Sequence variants of a minibinder against RecX

The target is the regulatory protein RecX from Bacteroidota, possibly a single domain of it.

Target sequence: MKTERAYSIEEAKRKLEGYCAYQDRCHKEVVAKLREMRMIPEAIDQIVVHLIQENFLNEERFAQSFARGKFSIKKWGRNRIVSELKQRNISKYNIATALKEIDPEDYLKTLDALAEKRLAQITERNPQKRKKKLADYLLYRGWESHLVYEKLKELVP

Starting binder sequence: MTYEALMRRFSRALRRAEALLRRAPGVDARFFKESFEAFPDKVDANPEEVRALVRDYASRLERHEKILARLERELQ

Co-folded model of the target and the binder:
Amino acid sequence: MKTERAYSIEEAKRKLEGYCAYQDRCHKEVVAKLREMRMIPEAIDQIVVHLIQENFLNEERFAQSFARGKFSIKKWGRNRIVSELKQRNISKYNIATALKEIDPEDYLKTLDALAEKRLAQITERNPQKRKKKLADYLLYRGWESHLVYEKLKELVP
Amino acid sequence: MTYEALMRRFSRALRRAEALLRRAPGVDARFFKESFEAFPDKVDANPEEVRALVRDYASRLERHEKILARLERELQ
Repeated sequence: MKTERAYSIEEAKRKLEGYCAYQDRCHKEVVAKLREMRMIPEAIDQIVVHLIQENFLNEERFAQSFARGKFSIKKWGRNRIVSELKQRNISKYNIATALKEIDPEDYLKTLDALAEKRLAQITERNPQKRKKKLADYLLYRGWESHLVYEKLKELVP
Repeated sequence: MTYEALMRRFSRALRRAEALLRRAPGVDARFFKESFEAFPDKVDANPEEVRALVRDYASRLERHEKILARLERELQ
């Protein structure tokens, strides 16, 4: 059982500045953190306003950073990036802006490289089962079905 | 911002954080050290990964520098 102490608004502001500085946060995350700290709704609003005004919290920046990171490092396709941003209540406008951070040429090159690398790792010898394993992998990562199936035709005769 | 420019800026911020630790016990500079350790070897990363990491870390560093500046003012 934890003993919890009340945070003053100033203490909560400082703590949330650090929380937002460590990595970009969305509004949903910030509110959840403040609720964990037992802040009342009026204090939450005041602190959120402070974080926005001081640019510690920025939903467009969060969405852009999320898209860049998930694409470039985790090799997620757009469908998964969009789905995850929607779950975080990111606006359709900010989702659209975030997707612009992904260069269209880099997107296709990444799919090509990812598909080739994954195919080389699949030990299944049956061509139809190899196609299914590669398709399932790419679709789960959020790559668009038309791109996935065109790539399969190219790589798994 | 280039990877080299970012690393110089991180080093300066780390020195500022360490100076604060000597004057105000409880100031935590571990974020900066963890960030250096997590940053991938630039030689081995592809260019798009490097660009994404540089943008992300530069943005996070800027927010930390705001916190450091406030703490420095409080110690004066």

All structures and binding changes described here are computational predictions, not experimental observations.

The first variant, R60H/R63E/R70E, ranks far worse than the starting design, which serves as the parent sequence. In the parent, these helix 4 arginines meet the target at several points: R60 hydrogen-bonds to the Y22 backbone, R63 forms a salt bridge with D24, and R70 forms one with E17. The model cannot place the variant reliably, plausibly because two glutamates now face acidic partners.

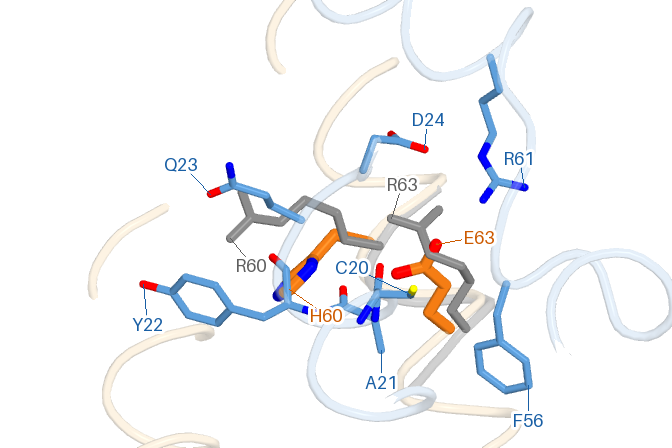
R63E and R60H laid onto the parent's pose near target C20, Y22 and D24, with old side chains gray, new ones orange and target residues blue. These views use one predicted model apiece and draw its polar contacts as dashes; the text follows the consensus of the predictions, so the two can differ.

N46E/K66E/R70K is predicted to bind much worse than the parent sequence. The binder's loop residue N46 only grazes target K75, but K66 forms a salt bridge and a backbone hydrogen bond with target E54. No dependable complex emerges. Since lysine keeps the charge at 70, the reversal at 66 is the likeliest cause, though it is not isolated.

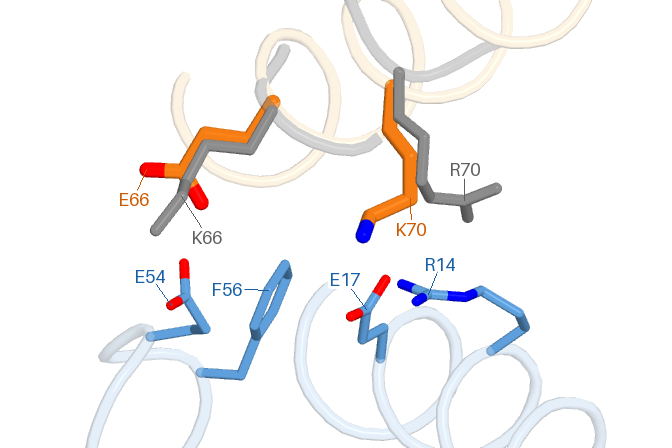
R70K and K66E laid onto the parent's pose, with target R14, E17, E54 and F56.

R63G on its own is less likely to bind, by the model. The parent's arginine lies against target A21, F56 and R61, hydrogen-bonds to the C20 backbone and pairs with D24. Glycine keeps only faint contact with A21 and F56, and a new hydrogen bond from binder S59 to target R61 does not make up the loss. Arginine seems to suit this site by combining a long aliphatic stem with a charged tip.

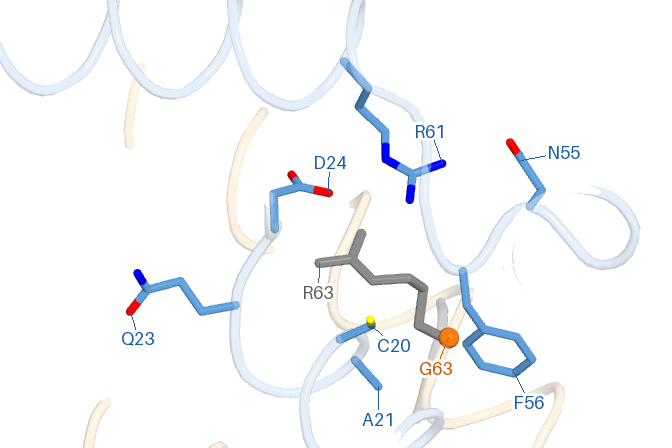
R63G with nearby target residues, including C20, A21, D24, F56 and R61.

E48Y/A52L/R63I is far inferior by the score. On helix 3, Y48 removes a like-charge approach to target D106, but neither it nor L52 makes more than glancing contact. I63 still rests against target A21 and F56 while losing the bonds to C20 and D24, which suggests that hydrophobic contact alone is not enough there.

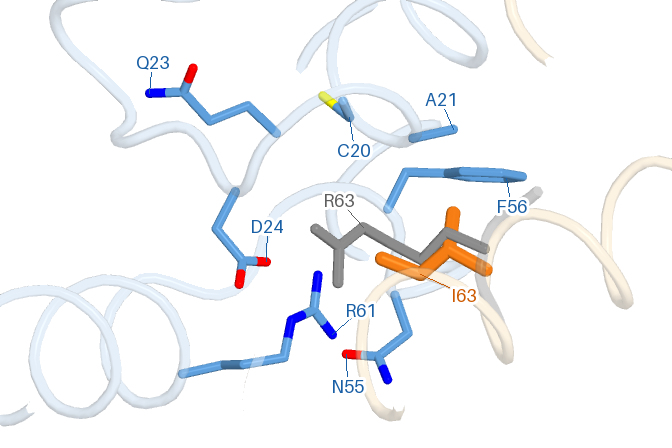
R63I with target residues including C20, A21, D24 and F56.

A45S ranks about level with the parent sequence and is not kept. Neither alanine nor serine at this helix 2 position makes lasting contact with the target.

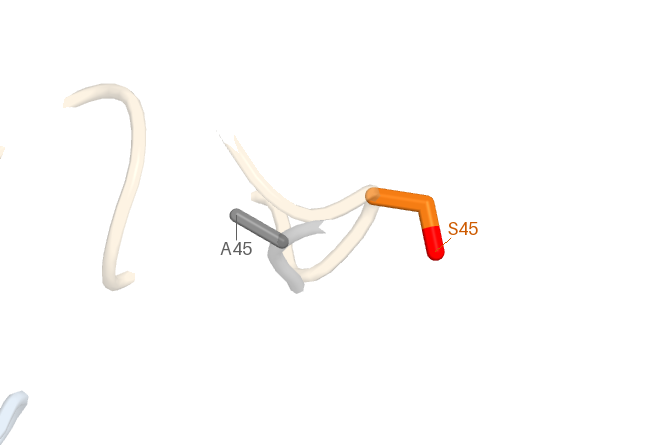
A45S, with no target residue close enough to be drawn.

H64F/K66F/R70K is expected to be a much weaker binder. In the parent, H64 sits against target A21 and K66 against target F56. Phenylalanine might seem suited to such nonpolar neighbours, but it cannot reproduce the bonds from K66 to target E54. The variant's placement is too uncertain to show which replacement does the damage.

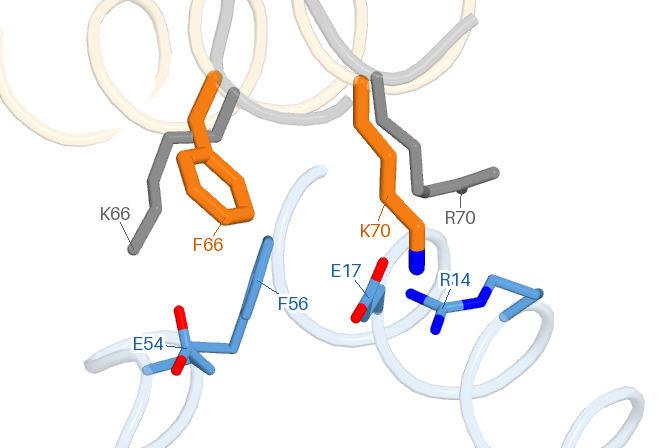
K66F and R70K laid onto the parent's pose, with target R14, E17, E54 and F56.

With R63W/K66W/I67M, the design ranks far worse. All three original residues touch target F56, and I67 also lies against target E17. The model finds no trustworthy arrangement for the variant. The tryptophans forfeit the salt bridges to target D24 and E54 and may also crowd this patch.

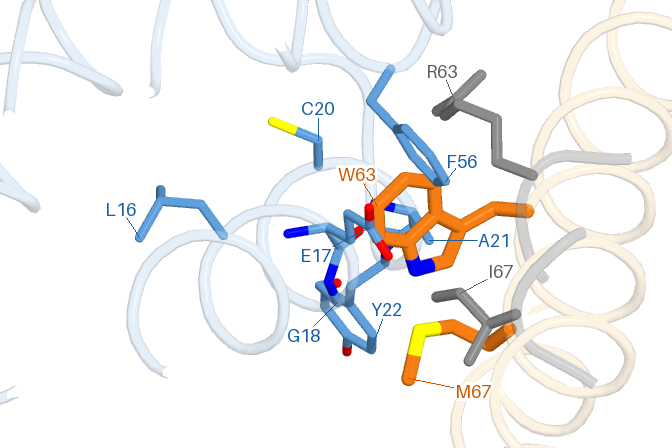
R63W and I67M laid onto the parent's pose, with target residues including E17, C20, A21 and F56.

The single replacement R70E is predicted to bind worse. R70 lies along target R14, despite their shared charge, and forms a salt bridge with target E17. Glutamate instead finds itself near the target's acidic E17 and E54. Binder E74 gains a salt bridge with target R14, but repulsion and the lost pairing apparently outweigh it.

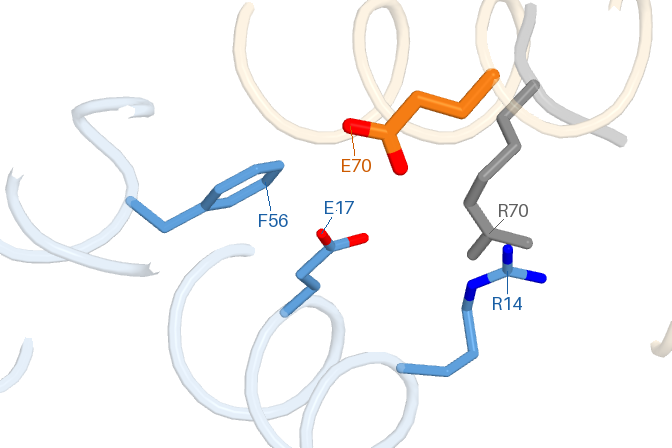
R70E with target R14, E17 and F56.

E48A/V50A/I67V is much less likely to bind, by the model. A48 drops the like-charge approach to target D106, and position 50 has no stable target contact before or after. The shorter V67 retains target F56 but no longer reaches E17, while binder D56 loses its hydrogen bond to target S65. A looser fit of helix 4 is one possible explanation.

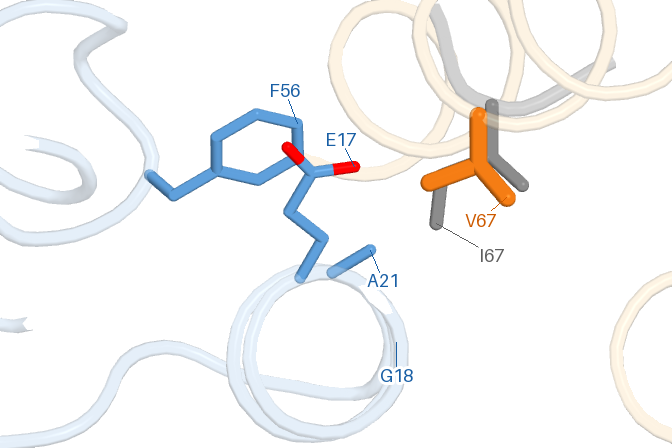
I67V with target E17, G18, A21 and F56.

E48G/R60N/K66A is far inferior by the score, and its position on the target is unresolved. Alanine cannot pair with target E54 as K66 does, and asparagine may be too short to follow R60 to target Y22. Glycine could also weaken helix 3. Any benefit from removing the acid near target D106 is hidden.

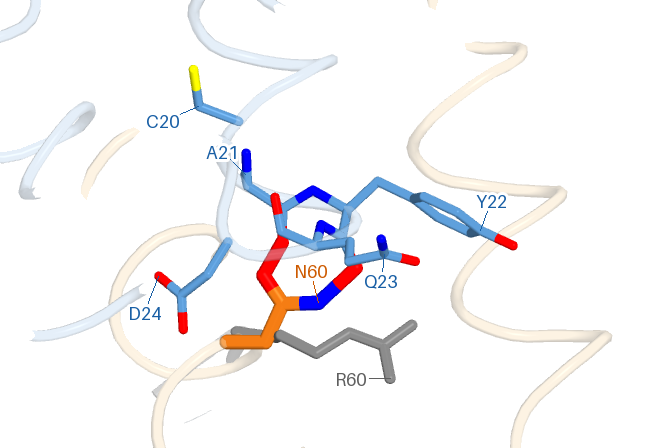
R60N with target C20, A21, Y22, Q23 and D24.

A5D/V27A/A45S ranks better and becomes the parent sequence. None of these positions, on helices 1 and 2, holds a steady contact with the target before or after. Elsewhere, binder E49 now rests against target I73, binder L53 settles against target R68 and G69, and binder E48 leaves the vicinity of target D106. The gain may come from a subtle reseating. A45S was neutral alone, which points to the other two replacements or to the combination.

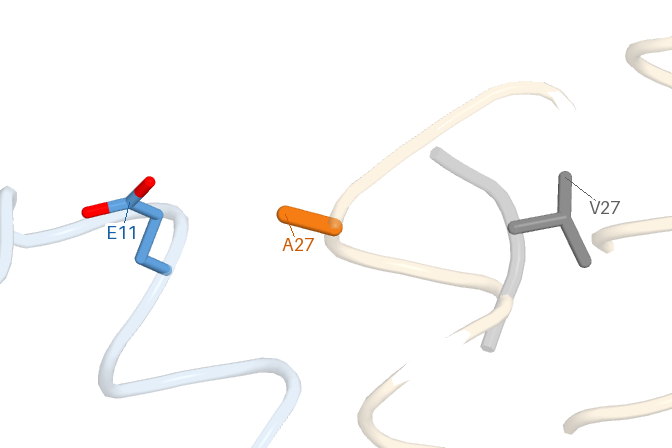
V27A near target E11, with the old binder laid onto the new pose.

A38R/R63Q/R70K is expected to be a much weaker binder than this new parent. R38 on helix 2 keeps alanine's contact with target Y22 and adds a backbone hydrogen bond to it. Q63 hydrogen-bonds to the target's A21 backbone rather than C20 and loses the D24 salt bridge, while K70 keeps target E17 but loses R14. The binder shifts, shedding the recently gained E49 and L53 contacts. The new hydrogen bonds, including one from binder S59 to target R61, evidently do not compensate.

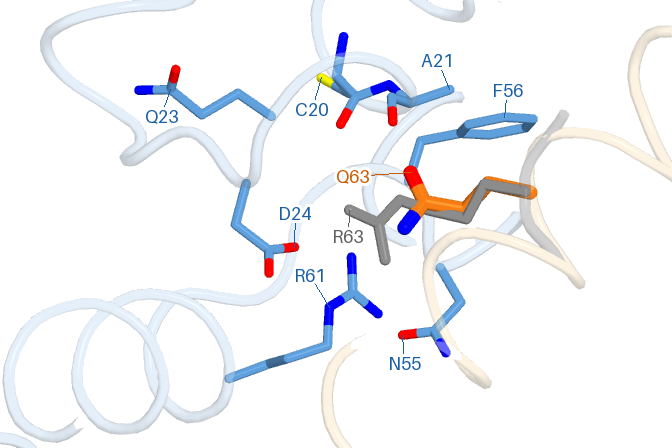
R63Q with target residues including C20, A21, D24 and F56.

For F31M/L53I/R70E, predicted binding is far worse, and the model settles on no reliable complex. In the parent, F31 on helix 2 covers target Y7, E11, R14 and K15, and the loop residue L53 touches target R68, G69 and I73. R70E was already unfavourable alone, and reshaping these two hydrophobic side chains may add to the cost.

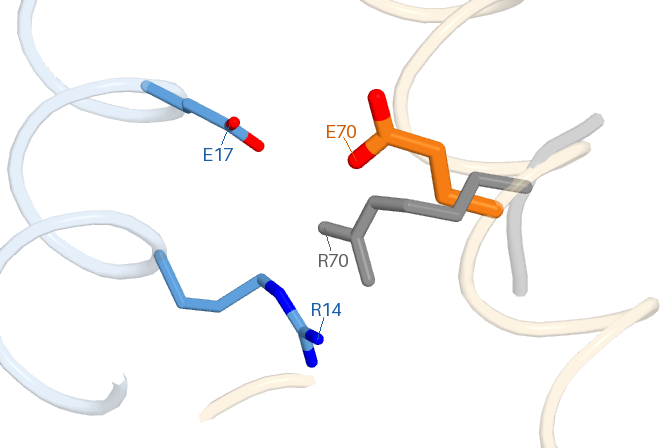
R70E with target R14 and E17.

R8E ranks worse than the parent sequence. This helix 1 position has no persistent target contact with either charge, so the contacts do not explain the decline.

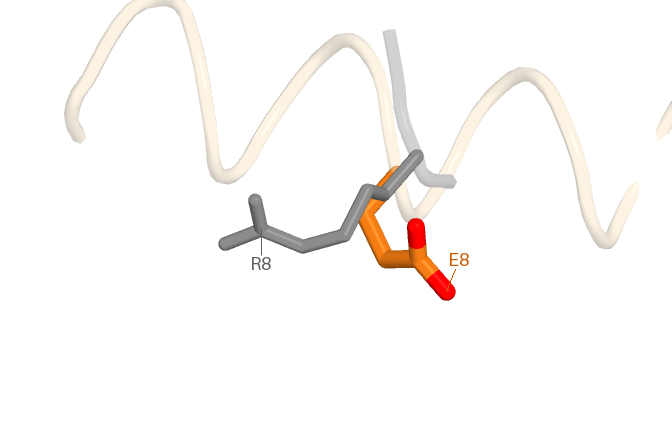
R8E, with no target residue within drawing range.

D56H/R63L/K66L is much less likely to bind, by the model. The parent's D56, on helix 4, hydrogen-bonds to target S65 and forms a salt bridge with target R68, although it also lies near the acidic D24. The variant removes this acid along with the basic partners of target D24 and E54, and cannot be placed with confidence. Losing three salt bridges at once is a likely reason.

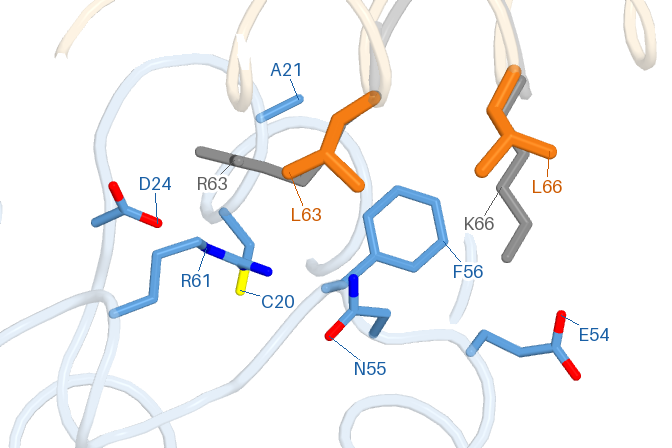
R63L and K66L with target residues including D24, E54, F56 and R61.

L6F is superior by the score and is carried forward. Neither residue at this helix 1 position engages the target in a sustained way. The larger ring might improve the binder's internal packing, but the interface contacts offer no explanation.

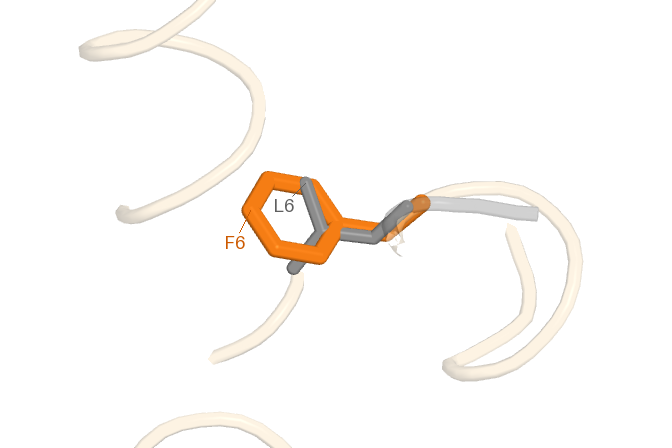
L6F, with no target residue near enough to be shown.

R8E/F10L/P40Y is predicted to bind better and becomes the parent sequence. None of the three positions has a steady target contact. Relative to the preceding parent, binder R60 trades side-on contact with target Y22 for a hydrogen bond to its backbone. Removing proline from helix 2 could steady the fold, but no replacement can be credited individually. R8E was unfavourable alone in an earlier parent, so it is either outweighed here or dependent on context.

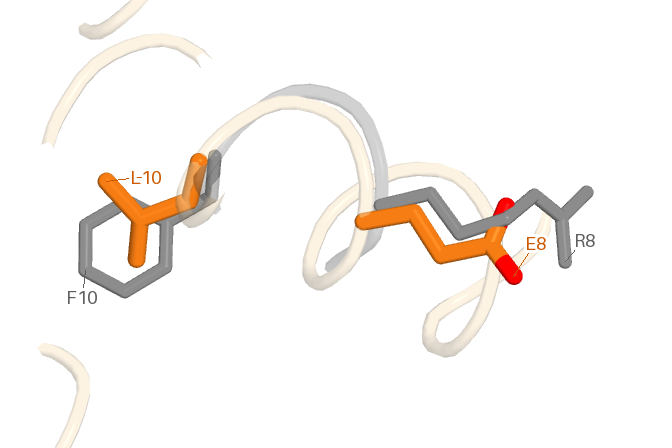
R8E and F10L, with no target residue close enough to be drawn.

L20A/Y40P/S45A ranks far worse. It shortens a helix 1 leucine and undoes two retained replacements, all at positions without lasting target contact. Binder R60 loses its contact with target Q23, and binder D56 is no longer close to target D24. These small changes hardly account for the drop, which may instead reflect a less stable binder fold.

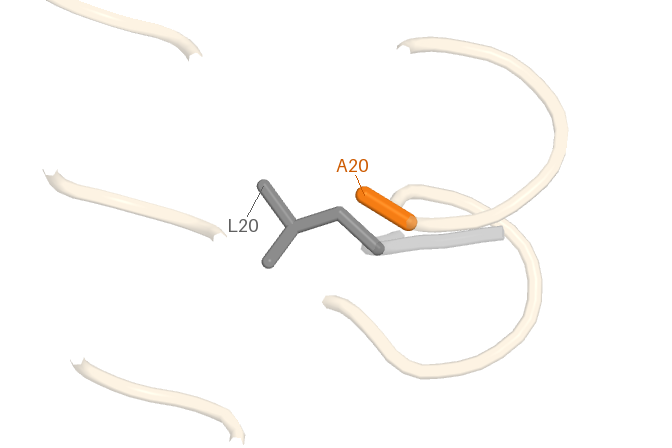
L20A, with no target residue within drawing range.

L20V/F31A/R55E is about as likely to bind as the parent sequence, by the model, and is not kept. Position 20 stays clear of the target. A31 retains only R14 of the four target residues that phenylalanine covered, and E55 on helix 4 gives up arginine's salt bridge to target E101 and its like-charge contact with R68. Binder D28 also ends up near the acidic target E17, and binder D56 loses some contact with target S65. Either F31 and R55 matter less than their contacts suggest, or the effects offset one another.

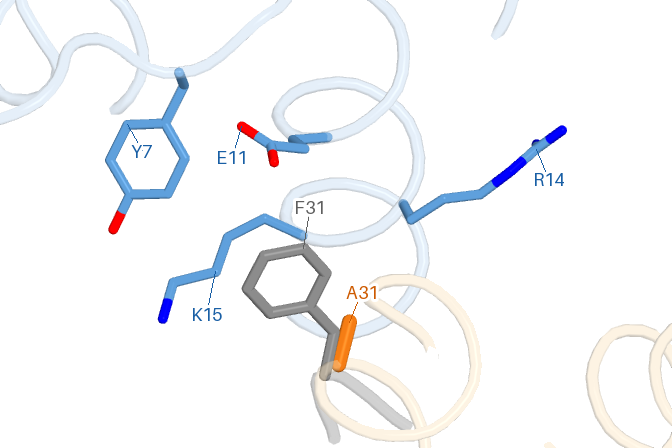
F31A with target Y7, E11, R14 and K15.

The best design overall carries A5D/L6F/R8E/F10L/V27A/P40Y/A45S. It ranks far better than the starting design, and its interface is predicted with confidence.

Final binder sequence: MTYEDFMERLSRALRRAEALLRRAPGADARFFKESFEAFYDKVDSNPEEVRALVRDYASRLERHEKILARLERELQ

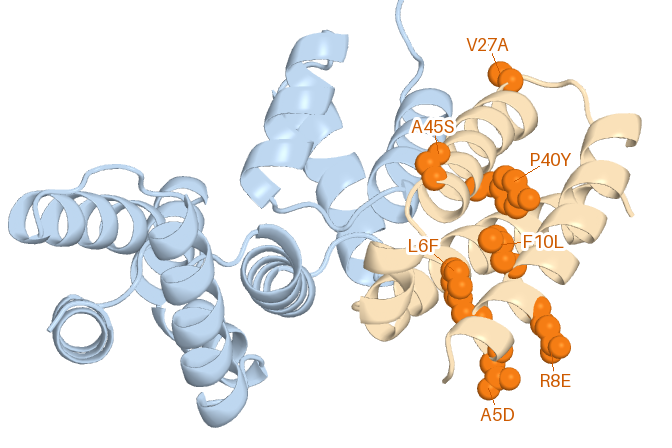
The final complex, with the target pale blue, the binder pale orange and the side chains that differ from the start as orange spheres.

Against this target, the predictions favor a helix that offers long, basic side chains to the acidic residues around target F56. Single replacements give the clearest support for binder R63, which reaches target D24 and the C20 backbone while lying across A21 and F56, and for binder R70, which pairs with target E17. Binder K66 paired with target E54, I67 against target F56 and E17, R60 at the target's Y22 backbone and the acidic D56 at target S65 and R68 also appear worth keeping, though they were only changed in combinations.

Around this helix, the favored design places leucine at binder position 53 against target R68, G69 and I73, and small residues at binder positions 35 and 38 against target G18 and Y22. Binder F31 and R55 extend the interface but may be more tolerant of change.

The predictions argue against acids at binder positions 63, 66 and 70, and against trading the salt bridges of 63 and 66 for purely hydrophobic contact. Every predicted gain comes from positions without steady target contact, so the favored approach is to preserve the charged face of helix 4 and vary the helices that support it.